The binder covered a largely nonpolar surface, made of a helix and its neighbouring loops, on an Actinomycetes protein of the polyketide cyclase/dehydrase and lipid transport family. All structures and outcomes here came from computation, not measurement, and real binding may differ.

Target sequence: MSHFEITRMTEIDAPLDRVHALVNTLREWERWSPWQDADPDMRQDYSGPASGEGATMHWAGNAKAGEGIMRIVSSAPHLIQVGLTFLKPFKAENTVAFTLEPLGAGEGAGANGDGTRVMWTMTGEQTWFERLMFRVMSMERRLAADFDKGLARLKAEAEAG

Starting binder, a 63-residue minibinder: DEKEEFIRIFLVLMAMYPFLEEKEKNGIVNEEFEKDKEQMKDMVEYYYEEYFDDEFVDFLLSI

A model of the two together, with the target as the first chain:
Amino acid sequence: MSHFEITRMTEIDAPLDRVHALVNTLREWERWSPWQDADPDMRQDYSGPASGEGATMHWAGNAKAGEGIMRIVSSAPHLIQVGLTFLKPFKAENTVAFTLEPLGAGEGAGANGDGTRVMWTMTGEQTWFERLMFRVMSMERRLAADFDKGLARLKAEAEAG
Amino acid sequence: DEKEEFIRIFLVLMAMYPFLEEKEKNGIVNEEFEKDKEQMKDMVEYYYEEYFDDEFVDFLLSI
Repeated sequence: MSHFEITRMTEIDAPLDRVHALVNTLREWERWSPWQDADPDMRQDYSGPASGEGATMHWAGNAKAGEGIMRIVSSAPHLIQVGLTFLKPFKAENTVAFTLEPLGAGEGAGANGDGTRVMWTMTGEQTWFERLMFRVMSMERRLAADFDKGLARLKAEAEAG
Repeated sequence: DEKEEFIRIFLVLMAMYPFLEEKEKNGIVNEEFEKDKEQMKDMVEYYYEEYFDDEFVDFLLSI
């Protein structure tokens, strides 16, 4: 088994609680998630709590979007952990974490002193075949680009509100 | 483009098939091998049903 990690970050001129709410509520992901672009008409079925630990979404879309399950496994003020279970094109499991840190006056994007640093991390363990297909499909580059797009949209949503 | 990516994935899957057969023939079978075999089967079925059509065959014959 081989470990992989992809981490991207952004700094948002919005309070931590605002940013936390957008990540902690799976229905809100439809407003900023980069993966909506893969299939704008994909089926998304929500179950469990509206937000926080246990919140679950099952997606099923076209060949680009695939099929999988997203579930918030842990929700704390500065750390939200999401389990990703991919079902198609093949079964795989990954861990996603959003780390939120408040920014004070004179730090990053918060000109008014209400900034938040967000780190979006995906990790997992890969078999030999999974590592090969990850490379063949250029998944690291694609996911990094997706994370950047999603973080930019999250920033725009949080700052608008 | 999407067809070129599918060709690349399909060619890798086809190259992997005899490799997995050889491991199984030589008794190299464990939990990781079974997972890899199942995942490859799932990917072949998924991409075959989604992309394998007359247009794809024509593309292959054109290269």

Each mutant was built on the best design so far and compared with it. Substitutions always refer to the binder.

The first mutant was M16V+D36W. M16, in the binder's first helix, rested against target W128 and L132, while D36, in the second, hydrogen-bonded to target T127 and touched F129. Flag on M16V+D36W: predicted affinity loss. The model could not place the mutant reliably. Tryptophan may have been too bulky for the space at 36, though valine could also have been responsible.

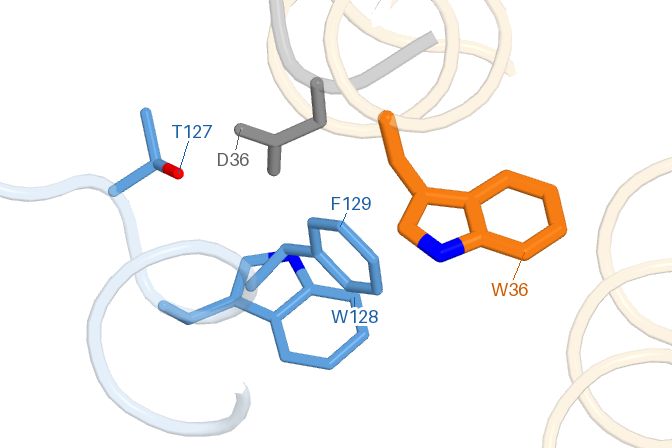
D36W beside target T127, W128 and F129, with the old side chain gray, the new one orange and target residues blue. The close-ups each come from a single predicted structure, whose polar contacts are dashed; some don't hold up in repeat predictions, and the text doesn't count them.

I9M+D36L changed a first-helix isoleucine lying against target M137 and again replaced the aspartate bonded to target T127. The pair compromised predicted affinity, and its position on the target was uncertain. Leucine cannot hydrogen-bond through its side chain and may have crowded the site, but its effect was inseparable from that of I9M.

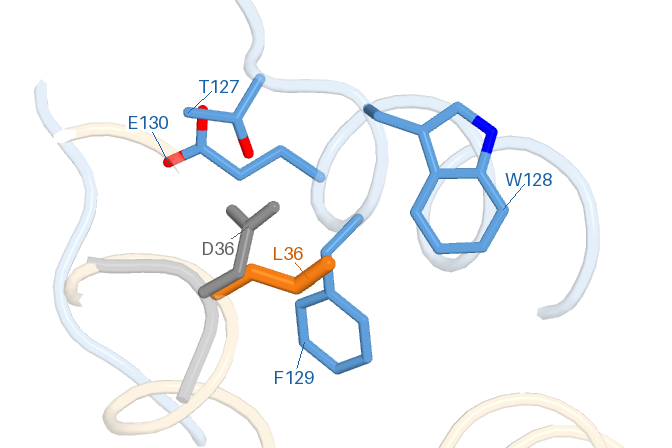
D36L, overlaid on the earlier design's pose, with target T127, W128, F129 and E130.

In E2D+E32M, E2 had only grazed target K64, whereas second-helix E32 touched target T127 and hydrogen-bonded to the backbone of W128. With both in place, modelled binding was weaker than for the starting design. No dependable pose emerged. E32M seemed the likelier cause, as it altered the more engaged residue.

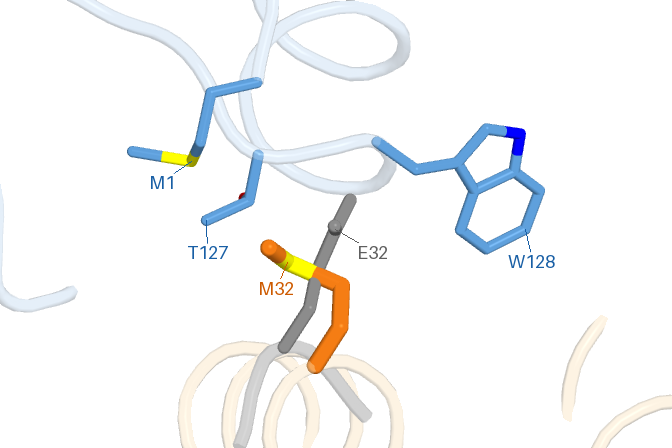
E32M with target M1, T127 and W128.

D36I+Y46T paired another replacement of the aspartate at target T127 with one farther along the second helix. There, Y46 lay against target A63, K88 and P89 and hydrogen-bonded to the backbone of N62 and A63. Flag on D36I+Y46T: affinity expected to fall. The binding mode was unresolved. Both new residues are beta-branched, which helices tolerate poorly, and threonine probably covered less of the target than the ring had.

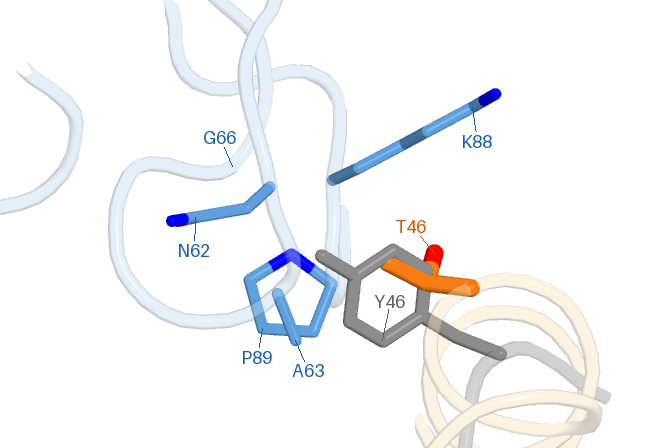
Y46T, overlaid on the earlier design's pose, with target N62, A63, G66, K88 and P89.

Next came V12I+E32N+Q39T. V12 touched target L132 and V136, and E32 met target T127 and W128. Q39, in the second helix, contacted target F90, F129 and E130, hydrogen-bonding to E130 and the K91 backbone. These substitutions left predicted affinity about unchanged. The pose was uncertain, however, so this was weak evidence that the original contacts were dispensable.

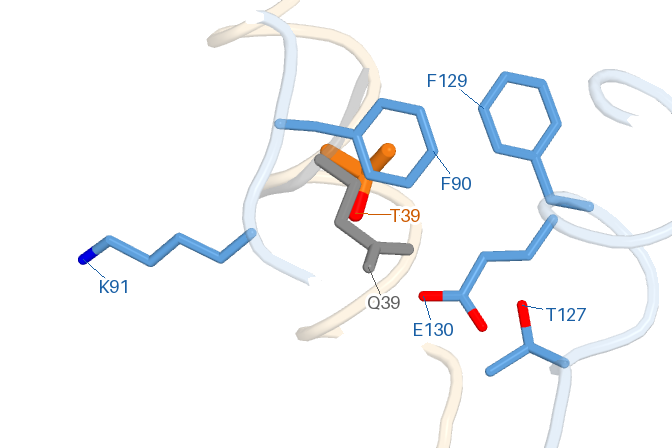
Q39T with target F90, K91, T127, F129 and E130.

V12Y+M16R+Y46W enlarged the valine at target L132 and V136, the methionine at target W128 and L132, and the tyrosine at target A63, K88 and P89. With these in place, computed binding was weaker than for the best design so far. The mutant could not be positioned with confidence. The larger rings may have been crowded, and arginine brought charge to a greasy patch.

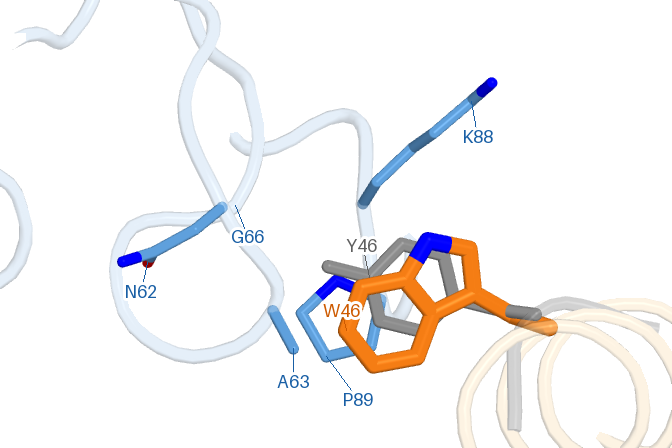
Y46W with target N62, A63, G66, K88 and P89.

M16R+D42Q again replaced the methionine facing target W128 and L132, along with a second-helix aspartate touching target F90. Flag on M16R+D42Q: predicted drop in affinity. Placement was again unreliable. Both arginine-bearing mutants had lost ground, suggesting that a long, charged side chain suited position 16 poorly, although it was never tested alone.

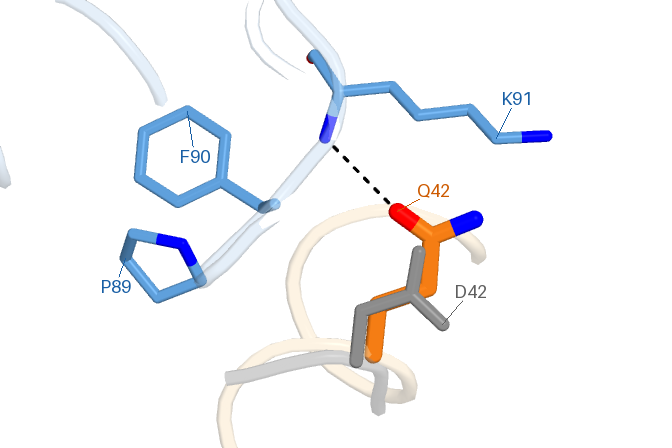
D42Q with target P89, F90 and K91.

M16S+Y46F shortened the methionine against target W128 and L132 and removed the tyrosine hydroxyl that bonded to the target backbone at N62 and A63. The pair boosted predicted affinity and was carried forward. S16 only brushed target W128 and L132, while F46 kept the contacts with target A63, K88 and P89 without the hydrogen bonds. Binder E32 lost its backbone bond, and K35 and D42 lost contact with target T127 and F90, respectively. Fewer contacts did not explain a gain, though the ring at 46 appeared to matter more than its hydroxyl.

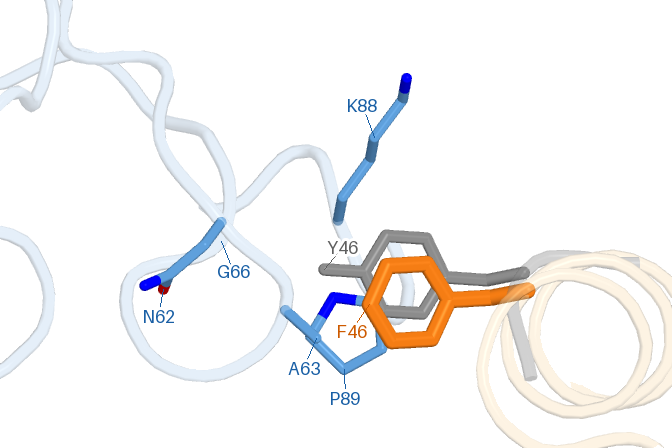
Y46F with target N62, A63, G66, K88 and P89.

F19I+M40H changed first-helix F19, which leaned on target W128, and second-helix M40, which leaned on target F129. With both in place, predicted binding was far stronger, and this became the best design so far. Each new residue kept its predecessor's partner. Binder L20 now also reached target W128, E32 regained its bond to the W128 backbone, and K35 returned to target T127. Meanwhile, binder R8 lost its bond to the target V136 backbone, and D36 lay less closely against T127. A smaller residue at 19 may have let the helices settle around the tryptophan, but neither substitution could be credited alone.

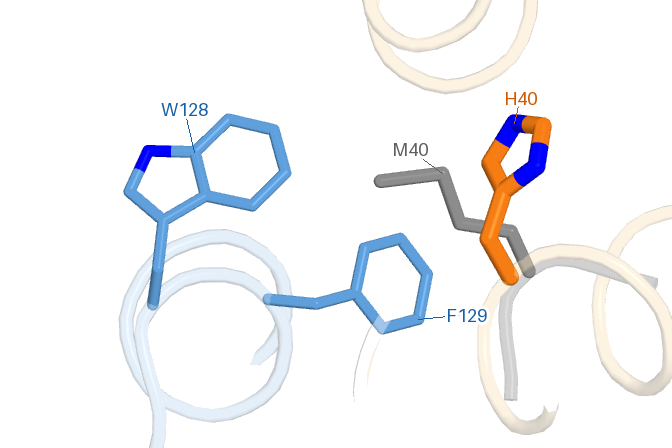
M40H with target W128 and F129.

In E5S+S16A+Q39R, first-helix E5 had formed a salt bridge with target R142, and S16 had skimmed target W128, F129 and L132. Q39 had sat among target F90, K91, F129 and E130. Flag on E5S+S16A+Q39R: large predicted affinity loss. S5 made no lasting contact, and A16 only grazed target F129. R39 kept the K91 backbone bond and formed a salt bridge with target E130, but left F90, as did binder D42. Binder E32 also lost its backbone bond. The new ion pair apparently could not make up for losing the old one and the coverage of F90.

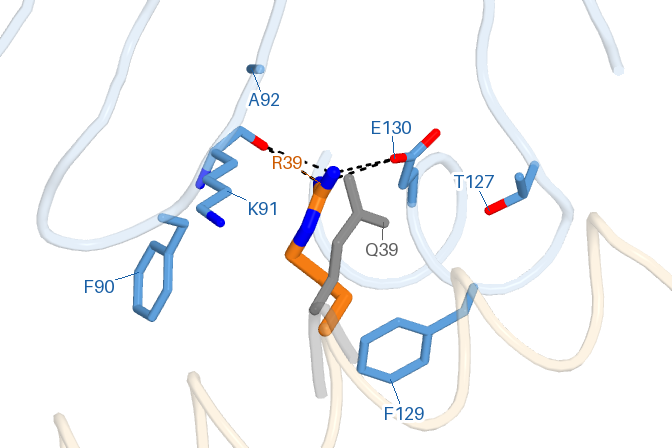
Q39R with target F90, K91, A92, T127, F129 and E130.

F6K+P18A altered first-helix residues that had no persistent contact with the target. The pair severely compromised predicted affinity. Neither new residue engaged the target, while binder S16 gained contact with target F129 and binder E50 left target A63. These small shifts did not account for the loss. F6 or P18 may have supported the binder's own fold.

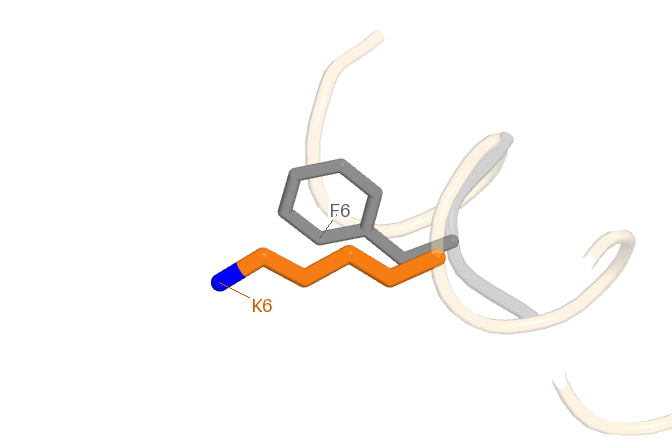
F6K, with no target residue near enough to be drawn.

E5W+E38Y+F46G replaced the glutamate paired with target R142, a second-helix glutamate at the fringe of target K91, and the ring against target A63 and P89. With these in place, modelled binding was far weaker than for the best design so far. No trustworthy pose was found. Tryptophan could not supply the salt bridge, and glycine removed the ring and probably loosened the helix.

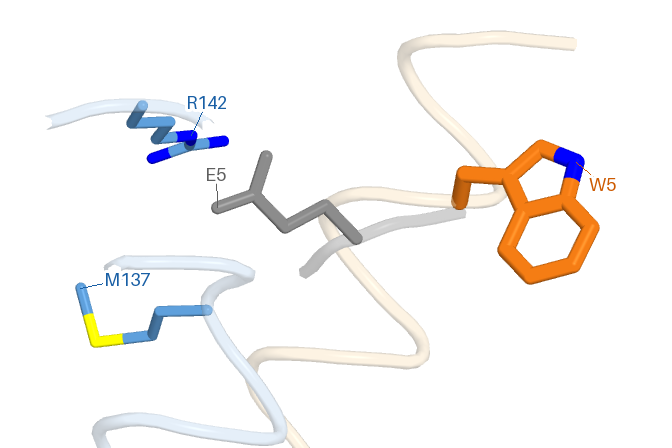
E5W, overlaid on the earlier design's pose, with target M137 and R142.

Q39V+D42V+Y51M lay wholly in the second helix. Q39 had bonded to target K91 and E130, D42 had touched target F90, and Y51 had touched target A63. Flag on Q39V+D42V+Y51M: lower predicted affinity. V39 kept contact with target F90 and F129 but made no hydrogen bonds, V42 shifted to target P89, and M51 had no stable partner. Binder L13 also slipped off target F129. Nonpolar contact alone may have been a poor replacement for glutamine's mix of packing and hydrogen bonding.

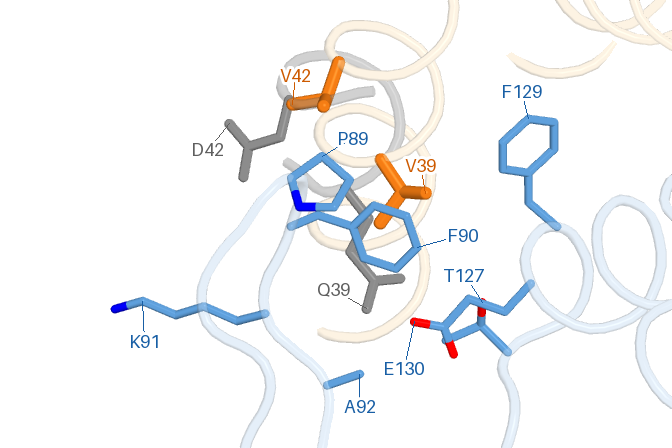
Q39V and D42V with target P89, F90, K91, A92, T127, F129 and E130.

D36S+S62K followed. By then, D36 hydrogen-bonded to target T127 and the F129 backbone and touched W128 and F129, while S62, in the binder's third helix, had no regular target contact. The pair lowered computed affinity. S36 retained only the T127 bond, K62 stayed clear of the target, and binder K35 lost its salt bridge with target E130. A hydrogen bond at 36 seemed insufficient without contact with the aromatic residues, though S62K could have contributed.

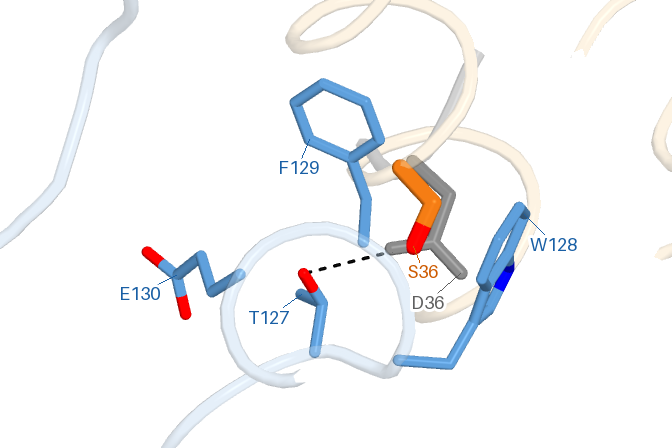
D36S with target T127, W128, F129 and E130.

E5H+L20Y+Q39R changed the salt-bridge partner of target R142, the leucine against target W128, and the glutamine bonded to target K91 and E130. With these in place, binding was predicted to be much weaker. The model settled on no reliable arrangement. Histidine lacks the negative charge that complemented R142, and tyrosine may have crowded W128, but the causes could not be separated.

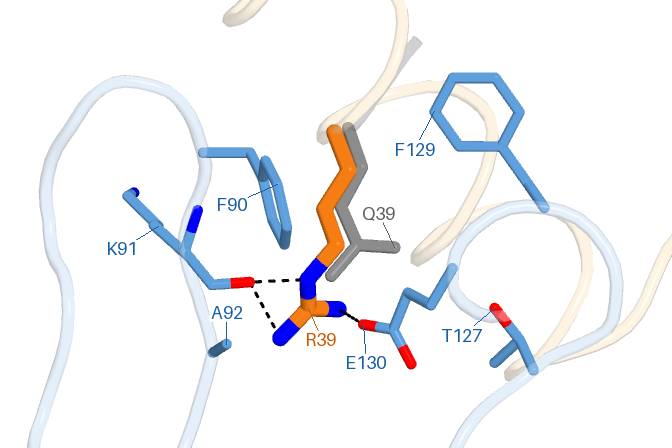
Q39R with target F90, K91, A92, T127, F129 and E130.

In E5P+D36N+M43S, E5 had paired with target R142 and D36 had met target T127, W128 and F129. Second-helix M43 had nestled among target P89, F90, F129 and M133. Flag on E5P+D36N+M43S: steep predicted fall in affinity. The pose was uncertain. Proline removed the charge and may have distorted the first helix, while serine was probably too small and polar for the hollow at 43. The part played by asparagine was unclear.

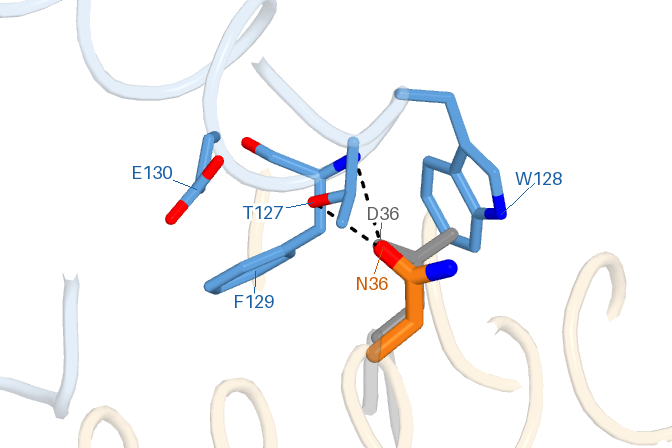
D36N with target T127, W128, F129 and E130.

R8K+A15I+D36A changed first-helix R8, which just reached target V136, and A15, which had no consistent contact, along with the aspartate at target T127, W128 and F129. The combination boosted predicted affinity and was kept. K8 lay against target V136 and M137, despite the like charge of nearby R142, and I15 reached target L132. A36 gave up the hydrogen bonds but still touched target W128. Binder E5, V12 and S16 gained contact with target M137, F129 and W128, respectively, while M43 left target P89 and M133 and K35 lost its salt bridge. Broader nonpolar coverage by the first helix plausibly outweighed the losses, though no substitution was isolated.

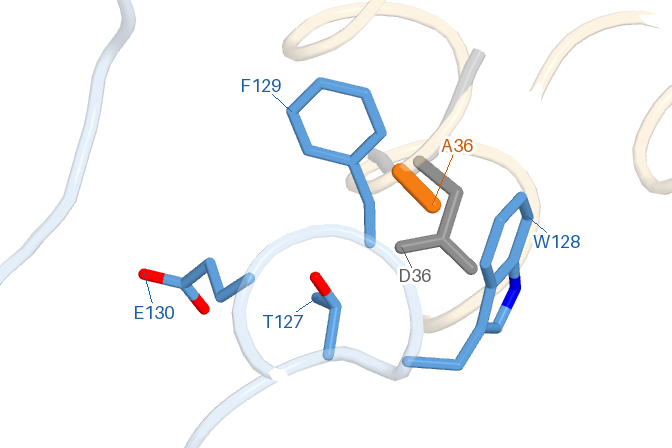
D36A with target T127, W128, F129 and E130.

That mutant was the best overall, with a confidently modelled interface and far stronger predicted binding than the start. It carried R8K+A15I+M16S+F19I+D36A+M40H+Y46F.

Final binder: DEKEEFIKIFLVLMISYPILEEKEKNGIVNEEFEKAKEQHKDMVEFYYEEYFDDEFVDFLLSI

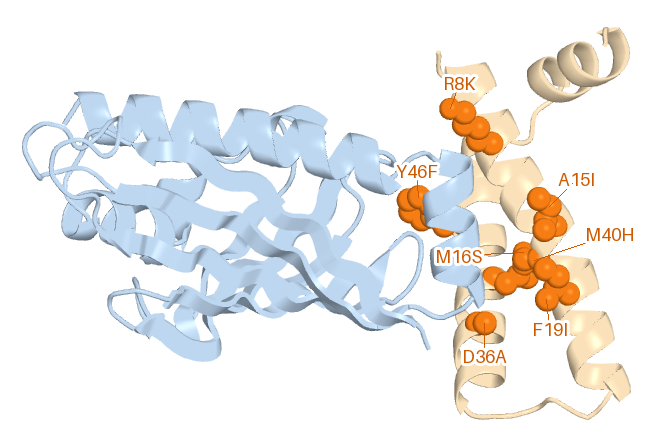
The final complex, with the target pale blue, the binder pale orange and side chains that differ from the start as orange spheres.

The predictions favored a binder that covered the target's exposed helix with moderately sized nonpolar side chains. Binder I9, L11, V12, L13 and I15 spread over target F129, L132, M133, V136 and M137, while I19 and L20 met target W128. The best design had small residues at 16 and 36 beside that tryptophan, and H40 against target F129. At the target's loops, the predictions favored a long nonpolar residue at 43 against F90 and a phenyl ring at 46 against A63, K88 and P89.

The favored polar residues were an acid at 5 facing target R142, glutamate at 32 bonding to the target W128 backbone, and glutamine at 39, which touched target F90 and bonded to the K91 backbone. Every mutant that replaced E5 fared far worse, though each carried other changes. With the same caveat, the predictions argued against bulky residues at 36, arginine at 16 or 39, shrinking 43 or 46, and assuming that positions away from the interface, such as 6 and 18, were free to change.